The target, human interleukin-1 receptor antagonist protein: RPSGRKSSKMQAFRIWDVNQKTFYLRNNQLVAGYLQGPNVNLEEKIDVVPIEPHALFLGIHGGKMCLSCVKSGDETRLQLEAVNITDLSENRKQDKRFAFIRSDSGPTTSFESAACPGWFLCTAMEADQPVSLTNMPDEGVMVTKFYFQEDE

The starting design, a 79-residue minibinder: QELVTEEELRNMSMNELEALFRERFGSSELIDRIFAALRRSYGRYLPSGNTPFRALSREQLRELHQRVQGYYEFLEADQ

The predicted pose of the binder on its target:
């Protein structure tokens, strides 16, 4: 079989939090909630490009936007930037704000910002709120554990 | 490529891990933030920065190893 070492292959994943919320776009924001009936087609899948097994880039499937972690003054924010994830993987040395660190714990996965250590991808307990970052991942206020499965 | 195996990490302390990172990558605000974050996560289970990580639970050590590898992978890619 050919070696897989050559390719930083993009792979689509399904993602949902441990409370079963899924991601969708609303007003150009990524939000987490419960999609029902025909609205399940609005679920956003996440494109993943590994830098290495644990460090990776995350994008909205379709190649138009990537998740980015930025610090501005005292604020640390998750944002969607209009960047093609495959272009990002070709120039990854200068794109620190796009890198996340994946950690698996049993069936769940967490995503920590590489550029903003200690800040984790999270969803609110309430549905239909923006996907965001928290620096208090173990406090039970925000949900930081996700199911994360390769899409067939 | 691993910076350290999980078993090697088990026998290291936070201070040793920080020294390894600074030897490999130099000192920077990012390295400061990495170790502040790791100490925030695990420090209450480790009486001192010289306490070996085997004092952590198996689950904590596995999590720590993955985070350490992720930081290492990210920093290597940035060089």
């Amino acid at each position: 079989r050919p070696s897989g070492r050559k390719s930083s292959k993009m792979q689509a994943f399904r993602i949902w939090d441990v409370n079963q919320k899924t991601f969708y776009l609303r007003n150009n924001q990524l939000v987490a909630g419960y999609l029902q009936g025909p609205n399940v087609n609005l679920e956003e899948k996440i494109d993943v490009v590994p830098i290495e097994p644990h460090a990776l880039f995350l994008g909205i499937h379709g190649g138009k936007m990537c998740l980015s972690c930025v610090k501005s003054g005292d604020e640390t924010r998750l944002q969607l930037e209009a960047v093609n994830i495959t272009d990002l993987s070709e120039n990854r040395k200068q794109d620190k704000r796009f890198a996340f660190i994946r950690s698996d714990s049993g069936p769940t996965t967490s995503f920590e910002s590489a550029a903003c250590p200690g800040w984790f991808l999270c969803t609110a307990m309430e549905a239909d709120q923006p996907v965001s970052l928290t620096n208090m991942p173990d406090e039970g206020v925000m949900v930081t554990k996700f199911y994360f499965q390769e899409d067939e | 490529q691993e910076l350290v195996t999980e078993e090697e990490l088990r026998n290291m302390s936070m201070n040793e891990l920080e020294a390894l990172f600074r030897e490999r990558f130099g000192s920077s605000e990012l390295i400061d933030r990495i170790f502040a974050a790791l100490r925030r996560s695990y420090g209450r289970y480790l009486p001192s920065g010289n306490t070996p990580f085997r004092a952590l639970s198996r689950e904590q050590l596995r999590e720590l190893h993955q985070r350490v590898q992720g930081y290492y992978e990210f920093l290597e890619a940035d060089q």

The site spans target strand residues, including I101, S103 and E112, and loop residues, including H54, A114 and P117. The binder meets it with helices 3 and 4. All structures and binding outcomes here are computed rather than measured, and may be mistaken. Each candidate is made from, and compared with, the parent, meaning the best design so far.

Should Q66R be made, recognition of the target is predicted to deteriorate. On binder helix 4, Q66 rests against target H54 and S103 and hydrogen-bonds to the backbone of target D104. Arginine keeps only the H54 contact, suggesting that the shorter, neutral amide fits this spot better.

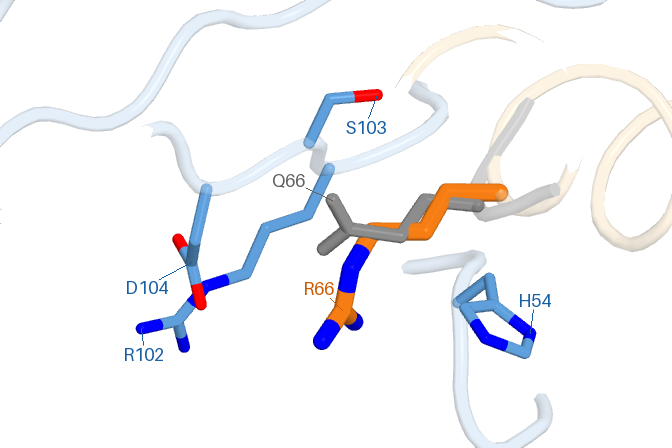
Q66R with target H54, R102, S103 and D104, showing the old side chain in gray, the new in orange and target residues in blue. In every panel, a dashed line is a polar contact in that particular model; only those that persist from model to model count as bonds in the text.

The Q66T+R67K candidate is modelled as engaging the target far less strongly than the parent. Besides the glutamine, it replaces the neighboring arginine, which forms a salt bridge with target E112. Lysine preserves the charge, but the binder can no longer be placed reliably, and the two effects cannot be separated.

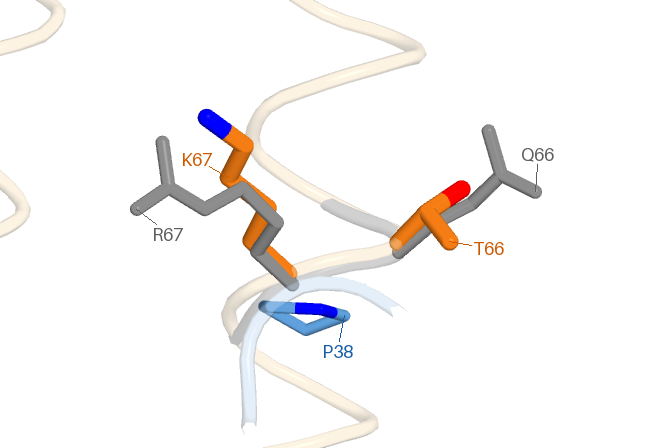
Q66T+R67K with target P38, the parent overlaid on the candidate.

In the prediction, E59R+Q66E seems highly unfavorable to binding. The first mutation reverses the charge of a helix 4 residue that hydrogen-bonds to target S105, and the second turns the amide facing target D104 into an acid. No dependable arrangement of the complex emerges.

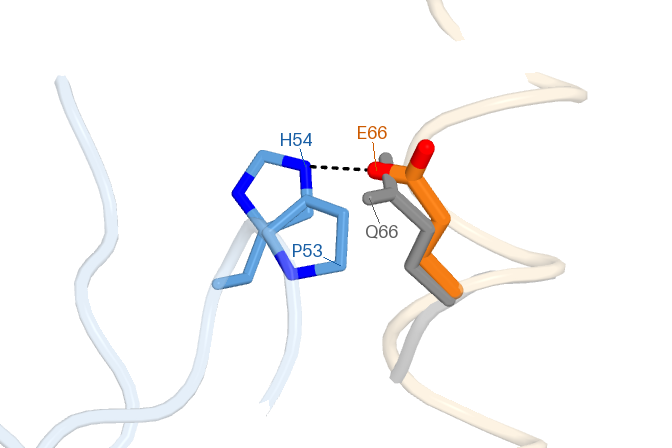
Q66E with target P53 and H54, the parent overlaid.

For Y71M+A77D, the predicted outcome is a large loss of affinity. On helix 4, binder Y71 lies against target I101, E112 and P117 and hydrogen-bonds to E112, while binder A77 touches target R92. Methionine lacks both ring and hydroxyl, a plausible cost, but the binding geometry is uncertain and the aspartate may share the blame.

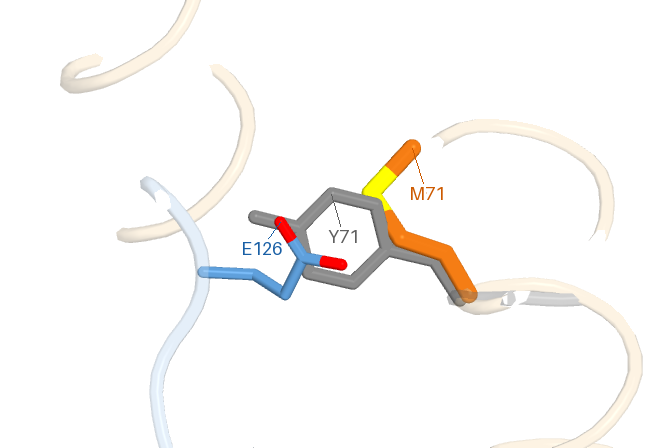
Y71M with target E126, the parent overlaid.

The R40K+A77R candidate probably binds more strongly, according to the prediction. On helix 3, K40 hydrogen-bonds to the backbone of target N135, where R40 has no lasting partner. On helix 4, R77 keeps alanine's contact with target R92 and extends to target I51. The added contacts may outweigh the repulsion between binder R77 and target R92. Both mutations pass into the new parent.

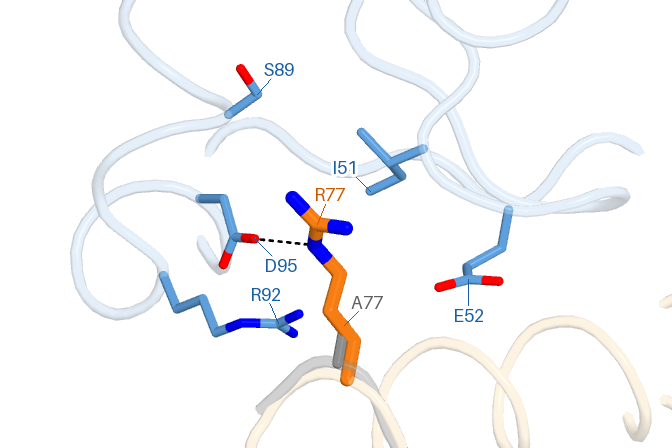
A77R with target I51, E52, S89, R92 and D95.

Should Q66E be made alone, recognition is expected to deteriorate sharply. The binder finds no well-defined position on the target. Glutamate has nearly the shape of glutamine, so the likely cause is its charge or its inability to donate a hydrogen bond to the backbone of target D104.

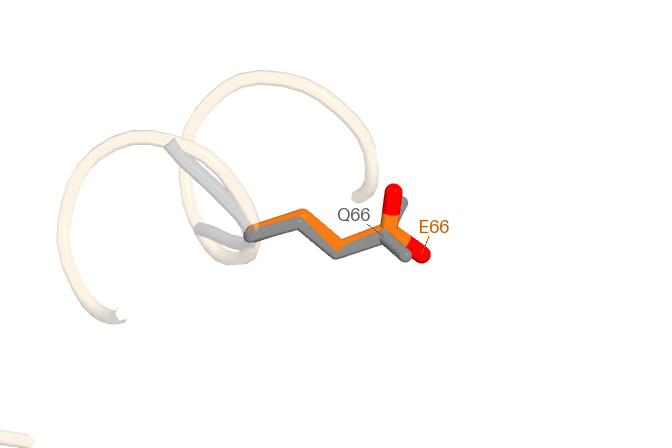
Q66E with the parent overlaid and no target residue near enough to draw.

The A37G+K40R+Y71T candidate is computed to engage the target much less strongly than the parent. It removes the methyl group touching target P117, replaces the lysine bonded to target N135, and trades the ring at binder position 71 for a short, branched side chain. Glycine may also loosen helix 3. Without a trustworthy pose, no single cause can be assigned.

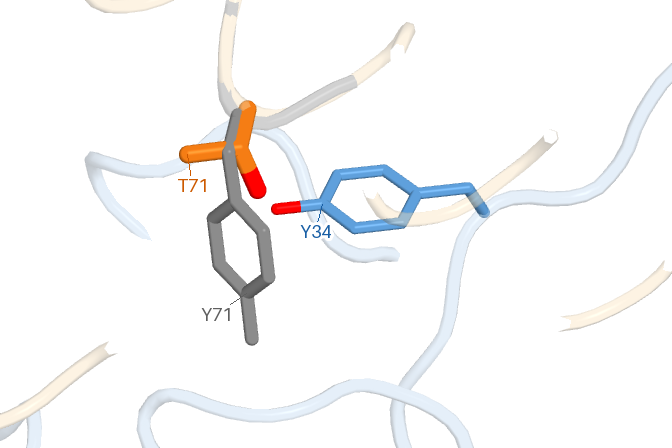
Y71T with target Y34, the parent overlaid.

When modelled in the parent, F74Q appears strongly unfavorable to binding. Binder F74, on helix 4, sits against target A99, A114 and K96, whose side chains offer largely nonpolar surface. Polar glutamine presumably covers this patch poorly, and the binder's placement becomes uncertain.

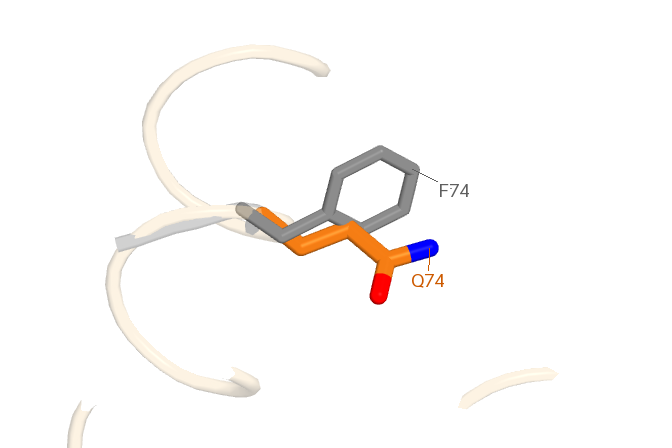
F74Q with the parent overlaid and no target residue within drawing range.

For I34V+G70F+R77Y, the prediction is a large drop in affinity. Binder V34 still touches target P117. On helix 4, G70 only grazes target H54 and I101, whereas F70 presses on target A55, I101 and A114. Binder Y77 gives up target I51 and R92 and merely brushes K93 and K96. The binder shifts, and its Q66 loses hold of target S103 and D104. The bulk at position 70 may force this movement, though that mutation is not isolated.

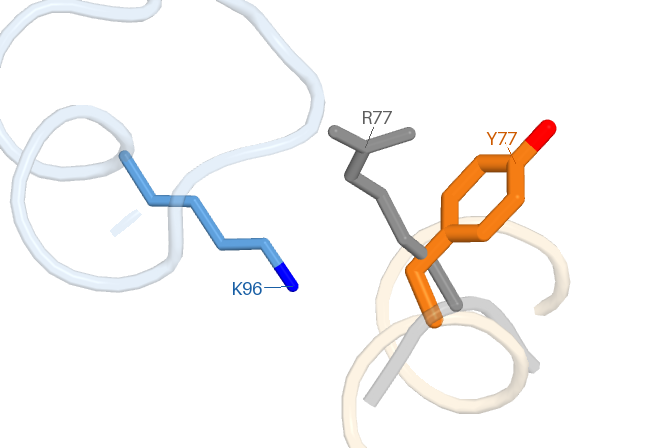
R77Y with target K96, the parent overlaid.

The G70S candidate is predicted to bind far less strongly. Even this small addition leaves the binder without a convincing pose. Glycine's faint contacts do not explain so large an effect, but the serine and phenylalanine results both fit the idea that helix 4 has little room for a side chain here.

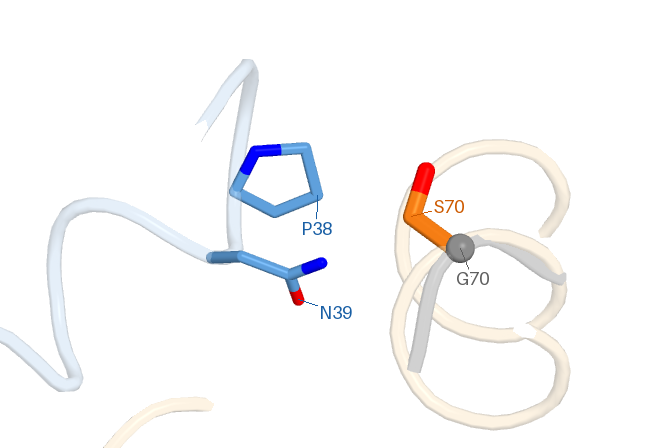
G70S with target P38 and N39, the parent overlaid.

Should L30Y be made, predicted recognition improves greatly. On helix 3, L30 touches only target P117. Tyrosine also reaches target K96 and A114 and hydrogen-bonds to the A114 backbone, although binder F74 loses its contact with that alanine. Wider coverage of this patch may explain the gain, and the candidate becomes the parent.

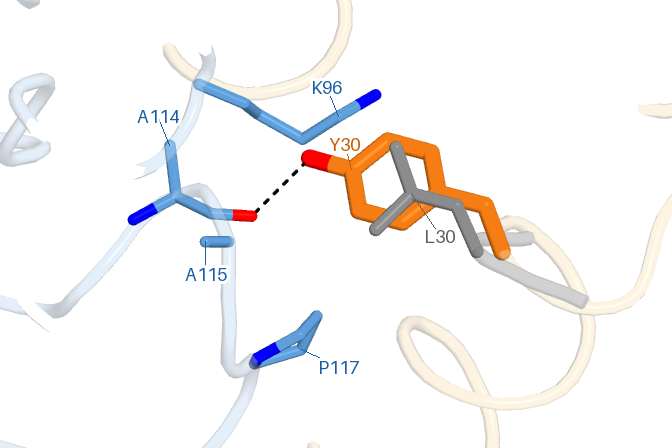
L30Y with target K96, A114, A115 and P117.

The Q1S candidate is modelled as engaging the target about as strongly as the parent. Neither residue at the binder's N terminus makes a persistent target contact. A few contacts change elsewhere to no net effect, and the mutation is not kept.

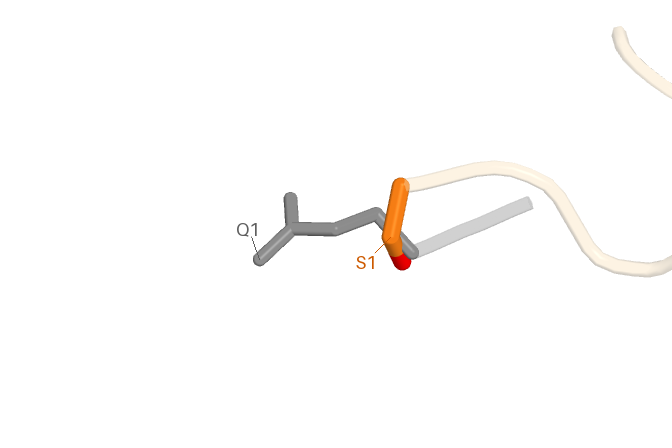
Q1S, with no target residue near enough to draw.

Placed in the parent, R33Q+R58E+V68A seems slightly favorable to predicted binding. On helix 3, Q33 retains the contact with target P117 while removing a positive charge near target K71. Binder positions 58 and 68, on helix 4, have no regular target partner before or after, and binder Y71 gains a hydrogen bond to the backbone of target S113. Reduced repulsion is plausible but unproven, and all three mutations are carried forward.

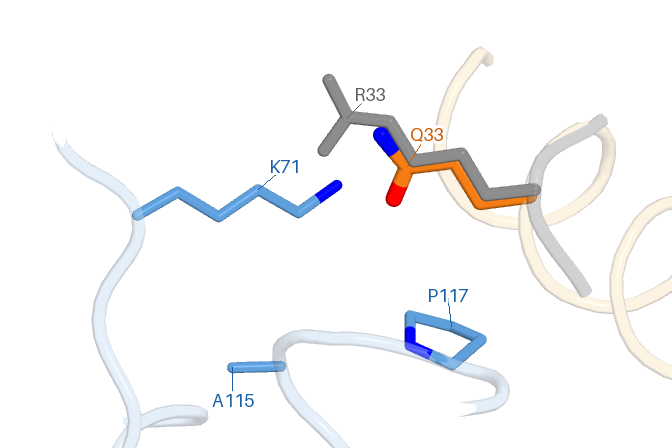
R33Q with target K71, A115 and P117.

For Q1S in this new parent, the predicted outcome is essentially no change in affinity. The terminus again stays out of the interface. A salt bridge appears between binder R44 and target E139 without evident benefit, and the parent stands.

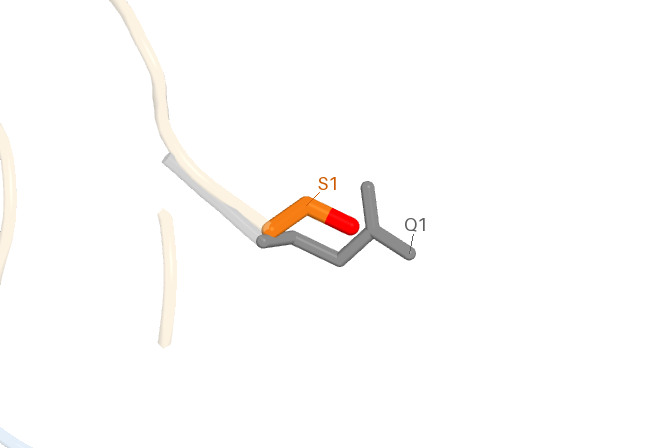
Q1S, with no target residue within drawing range.

The Y30L candidate is expected to bind about as strongly as the parent. Leucine loses the packing and hydrogen bond with target A114, but now touches target K96 as well as P117. Meanwhile, binder Y71 picks up target A114, and binder F74 and R77 add contacts with target R92. The tyrosine's hydrogen bond thus looks dispensable in this background, perhaps because the same surface is covered in another way. The parent keeps Y30.

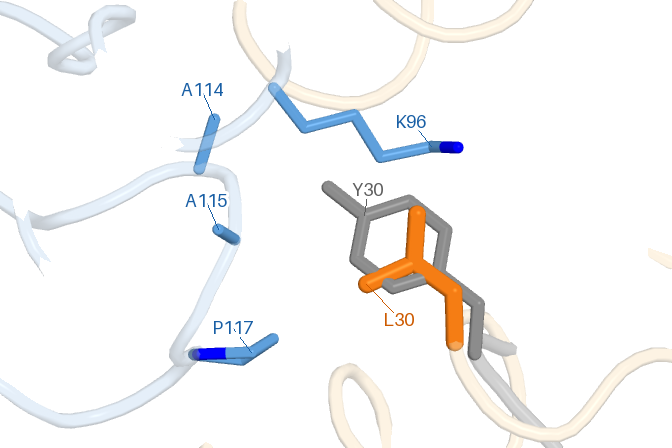
Y30L with target K96, A114, A115 and P117.

Should Q33R+Q66K be made, recognition is predicted to weaken. Binder R33 still meets target P117. Binder K66 keeps target H54 and S103 but loses both the packing and the hydrogen bond with D104, and binder R77 leaves target I51 for target R5. The lost hydrogen bond echoes Q66R, although the restored arginine may contribute too.

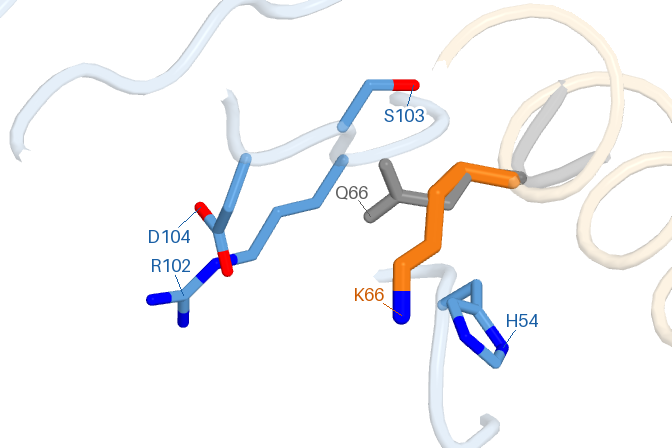
Q66K with target H54, R102, S103 and D104.

The best design carries L30Y+R33Q+R40K+R58E+V68A+A77R. Its interface is modelled with confidence, and it is predicted to bind far better than the starting design.

Its sequence: QELVTEEELRNMSMNELEALFRERFGSSEYIDQIFAALRKSYGRYLPSGNTPFRALSEEQLRELHQRAQGYYEFLERDQ

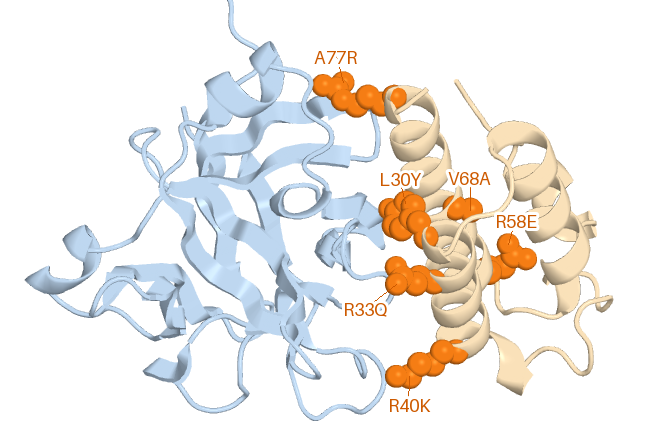
The final complex, with the target in pale blue, the binder in pale orange and side chains that differ from the start as orange spheres.

Against this target, the predictions favor a binder anchored by helix 4. The clearest preferences are glutamine at binder position 66 to bond with the backbone of target D104, glycine at 70, and phenylalanine at 74 for the patch around target A99. Binder Y71 and R67, both engaging target E112, also appear worth keeping, though they are changed only alongside other residues.

On helix 3, the favored design surrounds target P117 with uncharged side chains at positions 30, 33, 34 and 37. Tyrosine is the safer choice at 30, although leucine matches it in the final background. Binder K40 and R77 help as a pair, reaching target N135 and I51. The predictions argue against a charge of either sign at 66, added bulk at 70, a polar replacement at 74 and, less certainly, loss of the aromatic ring at 71.